The target is a bacterial HigA family addiction module antidote protein: MERRPVHPGSVFLEDVMKPLNLSVTDAARMLGVSRKTLSEFVNEKASLSPEMALRISKATNTSAESWLNMQLKLTIWNARQHEPDNVIPFPLAV

The starting binder is a nanobody: QVQLVETGGGLVQPGGSLRLSCTASGFSISKKLGTWYRQAPGKQRELVAVIFNDGSRTNYTDSVRGRFTISRDNTKNMVYLQMNSLKPEDTAVYYCNVALLGSWGQGTQVTVSS

Predicted complex (target, then binder):
């Protein structure tokens, strides 16, 4: 992971909502979530939850896991920017 | 008017390589994320790869990470998917758009078989 991975919220906005001419209000209603929840997701303020991934999967007939895999890489990338320095390795068998 | 056309699919042996192309017409791709999806028989379409407008950032689904590389050439209005170390599991129709209601692309078939 060299650079910040693309947020799945940006993919959903640019590749799903915009081509279908869906507003945040309409897409949120159709996904069964609040407008705030969807807005935070597509503006990269919130991570993709498993529940939201299942909602997107049902709405678009796309694999929930494929969306979550992209979120996983972003989540790990974010964590690595502040990698912990107070961890003592477990004495594992070598 | 607005169309995304996928090309470059074919039959290839396991371990082989293919390069897919997505050609945009009727609009400029330079203001749009480039994406690739694939759909194997009997399965849902899955998001495979994404590249930012300027090519600076990417993301991939886990099953293709390290083997596939998405790229773009905004001057040619194109997005590419370089697929290396192909496996039978990669057999699918590949789309450079979300083939939902009113989809523009027909996809390109990739078949990986011994």
């Amino acid at each position: 992971m060299e650079r910040r991975p693309v947020h799945p919220g940006s993919v959903f906005l640019e590749d799903v909502m915009k081509p279908l001419n869906l507003s945040v209000t309409d897409a949120a209603r159709m996904l069964g979530v609040s407008r705030k929840t969807l807005s935070e997701f597509v503006n990269e303020k919130a991570s993709l939850s498993p529940e939201m991934a299942l909602r997107i999967s049902k709405a678009t007939n796309t694999s929930a896991e494929s969306w979550l895999n992209m979120q996983l890489k972003l989540t790990i990338w974010n964590a690595r920017q502040h990698e912990p320095d107070n961890v003592i390795p477990f004495p594992l068998a070598v | 008017q607005v169309q995304l056309v996928e090309t470059g699919g074919g039959l290839v042996q396991p371990g082989g390589s293919l390069r897919l192309s997505c050609t945009a017409s009727g609009f400029s791709i330079s203001k749009k994320l480039g994406t690739w999806y694939r759909q194997a028989p009997g399965k849902q379409r899955e998001l495979v790869a994404v590249i930012f407008n300027d090519g600076s950032r990417t993301n991939y689904t886990d099953s293709v990470r390290g083997r596939f590389t998405i790229s773009r050439d905004n001057t040619k209005n194109m997005v590419y998917l370089q697929m290396n170390s192909l496996k039978p599991e990669d057999t699918a129709v590949y789309y450079c758009n979300v083939a939902l209601l009113g989809s523009w692309g027909q996809g390109t078939q990739v078949t990986v078989s011994s």

Numbering runs sequentially along each chain, not by an antibody scheme. The site combines a target loop, Arg3 to Val6, a helical stretch from Ser10 to Leu20, and residues between Ser57 and Lys73. The nanobody meets it with framework as well as CDR residues. All structures and effects here are computational: predictions, not assays, decide each outcome. Each round alters the template, meaning the best design so far.

Round one changes leucine 33 to phenylalanine in CDR1, where the leucine rests against target Ser10, Val11 and Glu14. The predicted binding verdict is strongly unfavorable. No reliable pose emerges, so there are no new contacts to explain why, and the template stays.

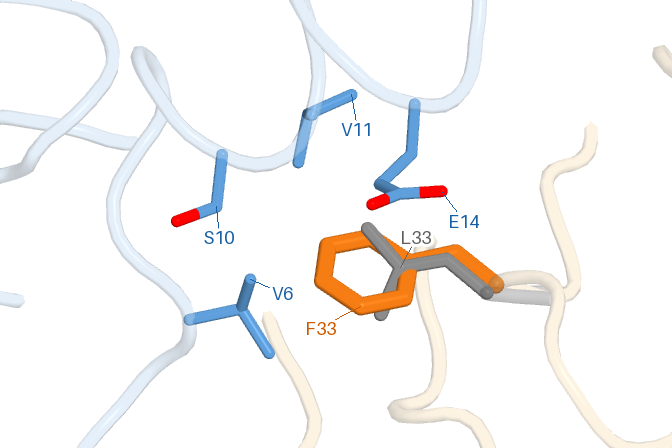
Leucine 33 to phenylalanine near target Val6, Ser10, Val11 and Glu14, with the old side chain gray, the new one orange and target residues blue. Here and below, any dashes link polar atoms that lie close in one sampled model; the text counts only contacts that most of the models share.

Round two changes glycine 102 to serine, at a CDR3 position without lasting target contact. With this substitution, the binder is expected to bind much less tightly. The complex cannot be modelled confidently, and the contacts offer no reason.

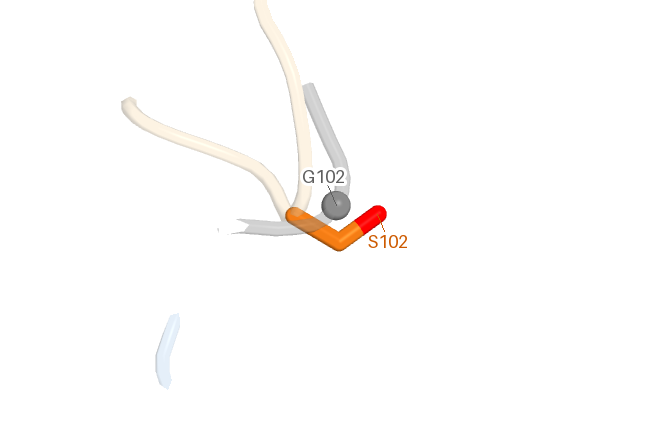
Glycine 102 to serine, with no target residue near enough to draw.

Round three changes leucine 33 to tyrosine and phenylalanine 52 to asparagine. The leucine contacts target Ser10, Val11 and Glu14, while the CDR2 phenylalanine grazes target Val6. The pair enhances predicted affinity, and both substitutions enter the template. Tyr33 trades target Val11 for Val6, and Asn52 still only brushes Val6. Tyrosine's reach may help, as may removing a little-used hydrophobic ring at 52, but neither substitution can claim the credit.

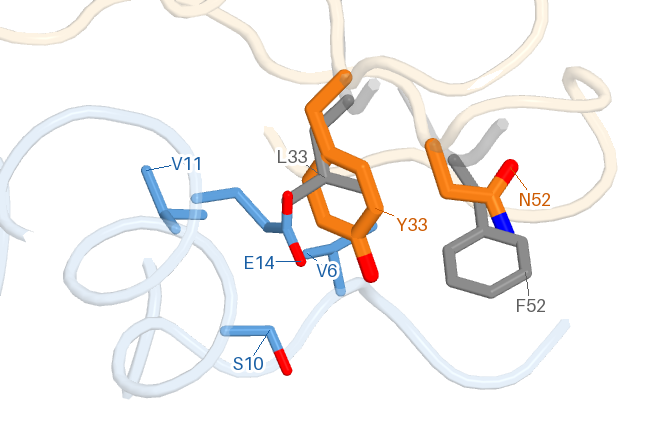
Leucine 33 to tyrosine and phenylalanine 52 to asparagine, with target Val6, Ser10, Val11 and Glu14.

Round four changes leucine 100 to proline in CDR3, where the leucine just reaches target Pro19. The computed verdict is strongly unfavorable. Pro100 does pack against target Pro19 and Leu20, so the cost may lie in proline's restriction of the loop backbone.

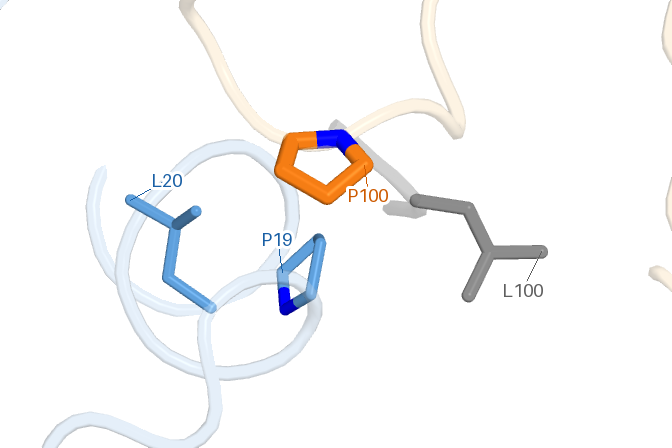
Leucine 100 to proline beside target Pro19 and Leu20, with the old binder laid onto the new pose.

Round five changes lysine 32 to arginine in CDR1, where the lysine has no consistent partner. With arginine, the binder is expected to bind more tightly, and Arg32 joins the template. It packs against target Pro19. The charge is unchanged, so the benefit plausibly comes from arginine's longer reach and flat guanidinium group.

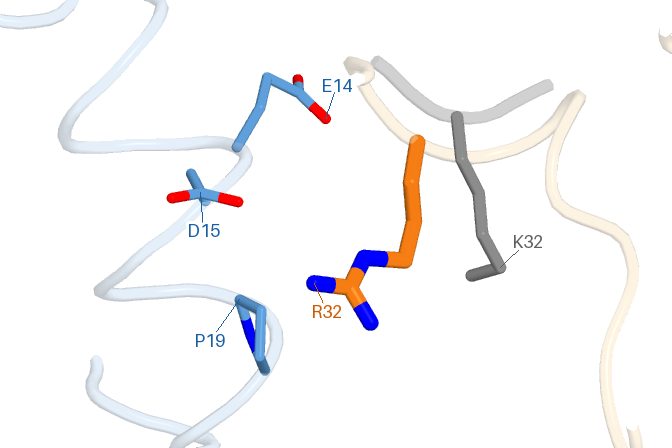
Lysine 32 to arginine, with target Glu14, Asp15 and Pro19.

Round six changes tyrosine 33 to proline, replacing a ring that spans target Val6, Ser10 and Glu14. The substitution sharply reduces predicted affinity. Pro33 keeps only target Glu14, and binder Arg32 leaves target Pro19. Proline probably covers too little surface and may distort CDR1.

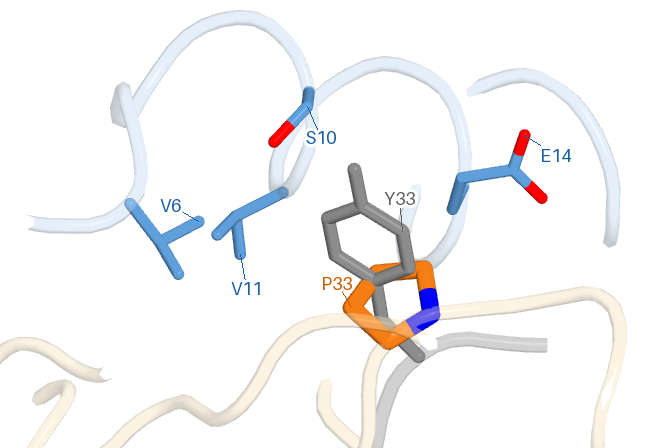
Tyrosine 33 to proline, with target Val6, Ser10, Val11 and Glu14.

Round seven changes arginine 32 to valine and serine 56 to aspartate. The arginine lies on target Pro19, and the CDR2 serine has a backbone hydrogen bond with target Arg3. The predicted verdict is unfavorable. Asp56 forms a salt bridge with Arg3, but Val32 finds no steady partner and binder Arg57 slips off target Arg4. These losses may outweigh an exposed ion pair, though the two substitutions cannot be separated.

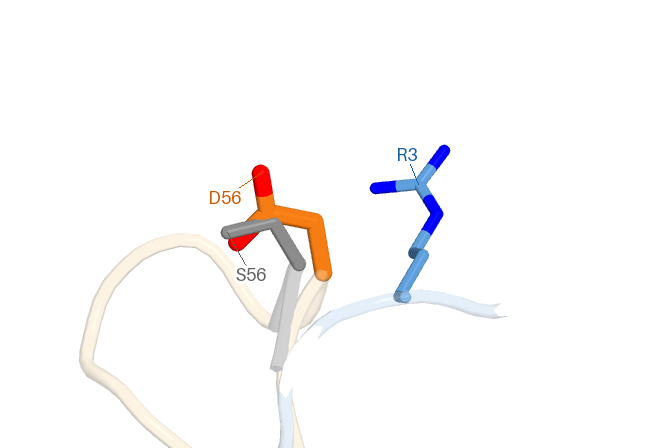
Serine 56 to aspartate beside target Arg3.

Round eight changes tyrosine 33 to leucine, returning the starting residue to the spot over target Val6, Ser10 and Glu14. With leucine, the binder is expected to bind about as tightly, and Tyr33 stays. Leu33 takes up target Ser10, Val11 and Glu14. Binder Arg32 loses target Pro19, while binder Leu47 gains target Val11 and binder Ala99 gains target Glu14, perhaps compensating. Tyrosine is therefore dispensable here, which hints that Asn52 mattered in round three.

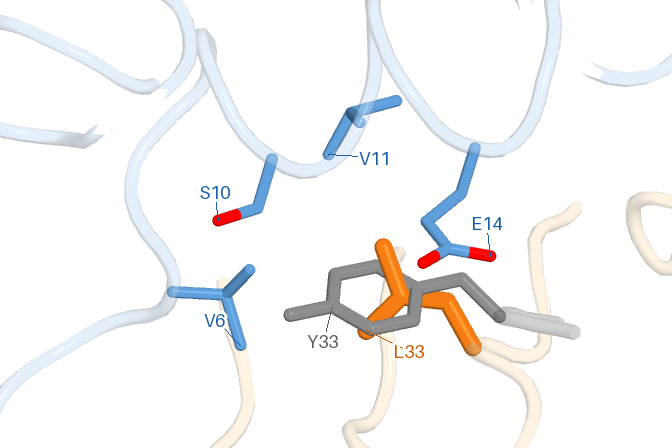
Tyrosine 33 to leucine, with target Val6, Ser10, Val11 and Glu14.

Round nine changes leucine 101 to serine and glycine 102 to serine, two CDR3 positions lacking stable target contact. The pair is roughly neutral for predicted affinity and is not adopted. Neither serine engages the target. Ser102 fared badly in round two, so its effect seems to depend on the surrounding sequence, in a way the contacts do not explain.

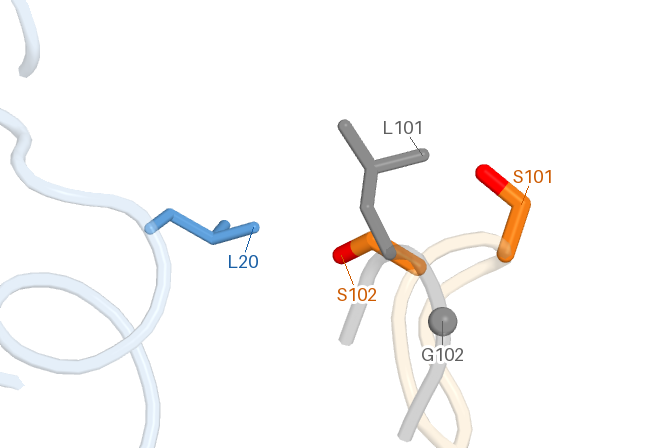
Leucine 101 to serine and glycine 102 to serine near target Leu20, with the old binder laid onto the new pose.

Round ten changes arginine 57 to tryptophan in CDR2, where the arginine packs against target Arg4 despite their shared charge. The computed verdict is strongly unfavorable, and no dependable pose is found. Arginines can stack on one another, and a bulky, rigid indole may be unable to take that place.

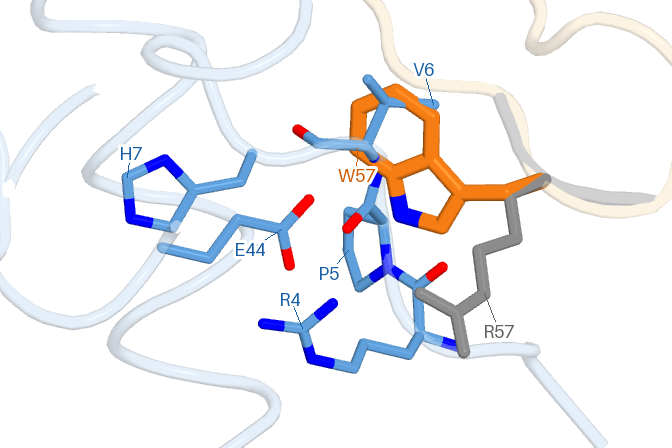
Arginine 57 to tryptophan, laid onto the template's pose, with target Arg4, Pro5, Val6, His7 and Glu44.

Round eleven changes threonine 35 to histidine and valine 98 to glutamate. The CDR1 threonine hydrogen-bonds to target Asp15, and the CDR3 valine skims target Asp15 and Val16. With both, the binder is expected to bind far less tightly. His35 keeps the hydrogen bond, but Glu98 brings negative charge close to Asp15 and packs on target Pro19, which binder Arg32 loses. Repulsion is a likely cause, although histidine may contribute.

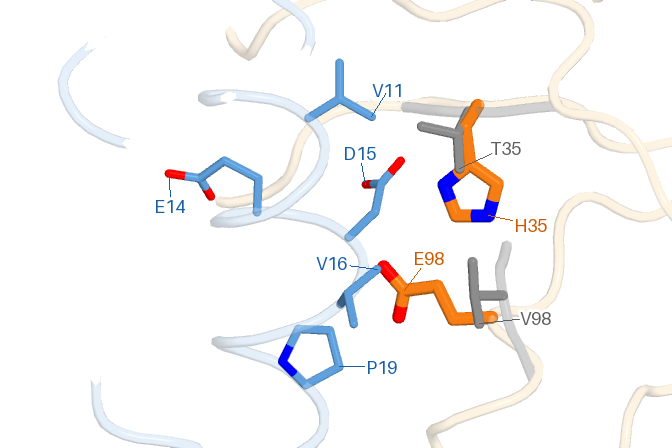
Threonine 35 to histidine and valine 98 to glutamate, with target Val11, Glu14, Asp15, Val16 and Pro19.

Round twelve changes asparagine 59 to isoleucine in CDR2. The asparagine nestles against target Pro5, Val6 and Met70 and hydrogen-bonds to the backbone of the latter two. The substitution greatly reduces predicted affinity, leaving no trustworthy pose. Isoleucine's side chain cannot form those bonds, which probably matters despite the hydrophobic neighbors.

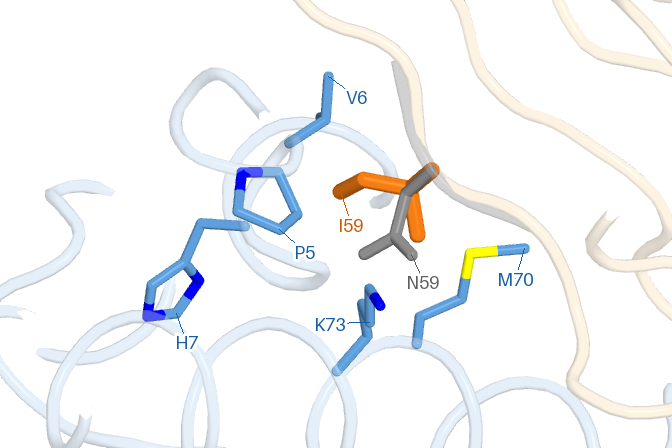
Asparagine 59 to isoleucine, laid onto the template's pose, with target Pro5, Val6, His7, Met70 and Lys73.

Round thirteen changes threonine 58 to methionine and asparagine 59 to glutamine. The threonine pairs backbone to backbone with target Val6, and the asparagine bridges target Val6 and Met70. The predicted verdict is strongly unfavorable. Gln59 preserves both hydrogen bonds but no longer packs on target Pro5, Met58 loses the backbone pairing, and binder Arg57 leaves target Arg4. Either larger side chain could be prying CDR2 from the target loop.

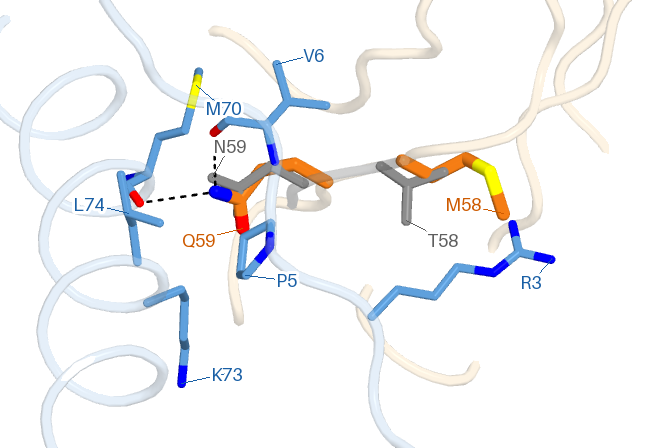
Threonine 58 to methionine and asparagine 59 to glutamine, with target Arg3, Pro5, Val6, Met70, Lys73 and Leu74.

Round fourteen changes serine 56 to glutamine and asparagine 59 to leucine, residues bonded respectively to target Arg3 and to target Val6 and Met70. With this pair, the binder is expected to bind much less tightly, and its placement becomes uncertain. Losing the amide at 59 would fit round twelve, but Gln56 may share responsibility.

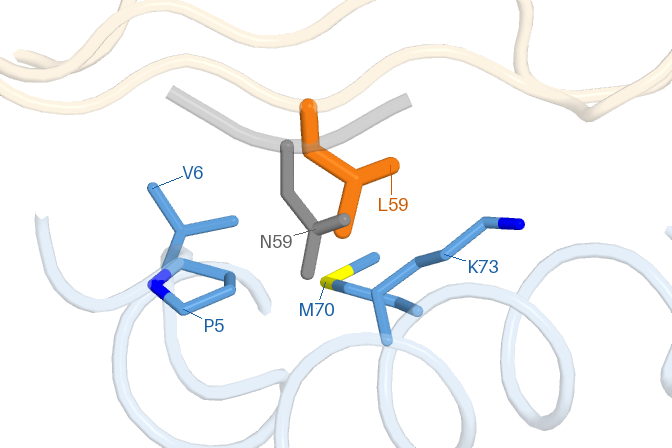
Asparagine 59 to leucine, with target Pro5, Val6, Met70 and Lys73.

Round fifteen changes threonine 35 to phenylalanine and leucine 100 to phenylalanine. The threonine bonds to target Asp15, and the leucine now rests on target Leu20. Together they reduce predicted affinity. Phe35 packs against target Val11, Glu14 and Asp15 without the hydrogen bond, Phe100 holds no steady contact, and binder Arg32 leaves target Pro19. Covering a carboxylate with a nonpolar ring may be costly, but neither substitution is tested alone.

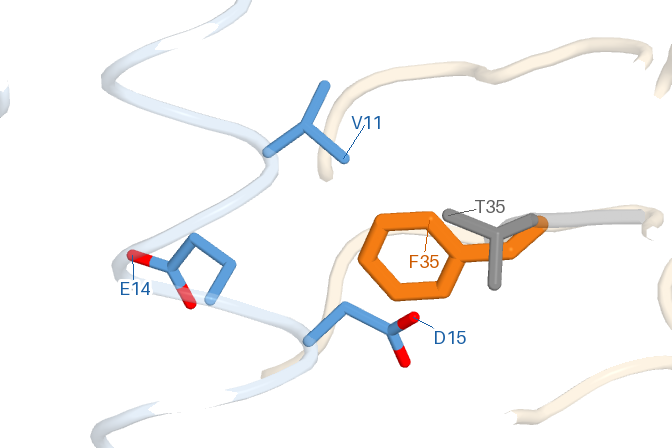
Threonine 35 to phenylalanine, with target Val11, Glu14 and Asp15.

Round sixteen changes arginine 32 to leucine, at the contact with target Pro19. The computed verdict is strongly unfavorable. Leu32 makes no lasting contact, although binder Asn97 gains a hydrogen bond to target Asp15. Since Leu33 in round eight tolerated losing the Pro19 contact, arginine's positive charge near this acidic helix may matter too.

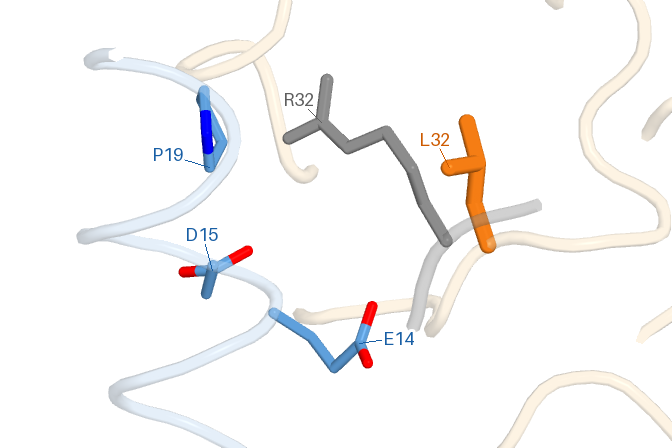
Arginine 32 to leucine, with target Glu14, Asp15 and Pro19.

The best design is the template from round five, carrying Arg32, Tyr33 and Asn52. It has a confidently modelled interface and is predicted to bind far better than the start: QVQLVETGGGLVQPGGSLRLSCTASGFSISKRYGTWYRQAPGKQRELVAVINNDGSRTNYTDSVRGRFTISRDNTKNMVYLQMNSLKPEDTAVYYCNVALLGSWGQGTQVTVSS

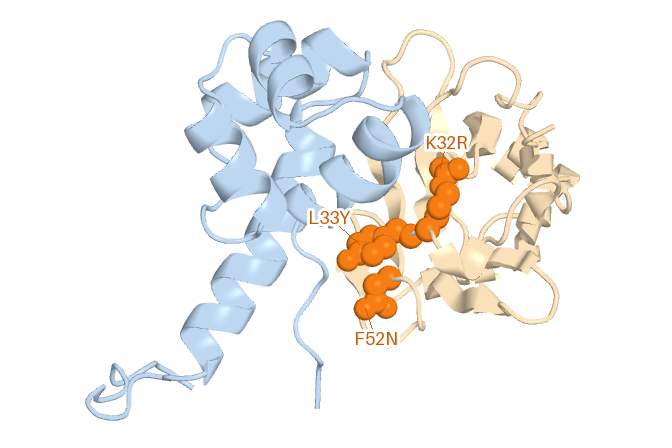
The whole final complex, with the target pale blue, the binder pale orange and side chains differing from the start as orange spheres.

The predictions favor a binder whose CDR2 lies closely along target Arg3 to Val6, with Ser56, Arg57, the backbone pairing of Thr58 and especially the short amide of Asn59. Along the target's acidic helix, they favor arginine at binder position 32, tyrosine or leucine at 33 (in designs carrying Asn52), a small hydrogen-bonding residue at 35 for target Asp15, and leucine at 100 beside target Leu20. The framework supplies further contacts that no round tests: binder Tyr37 bonds to target Asp15, while binder Gln44, Arg45, Leu47 and Thr61 hold the target between Ser57 and Met70.

The predictions disfavor proline at binder positions 33 and 100, phenylalanine at 33 in the starting sequence, tryptophan at 57, and aliphatic replacements at 32 or 59. Less certainly, since the evidence comes from paired substitutions, they also argue against bulk at 35 or 58 and negative charge at 98, next to target Asp15.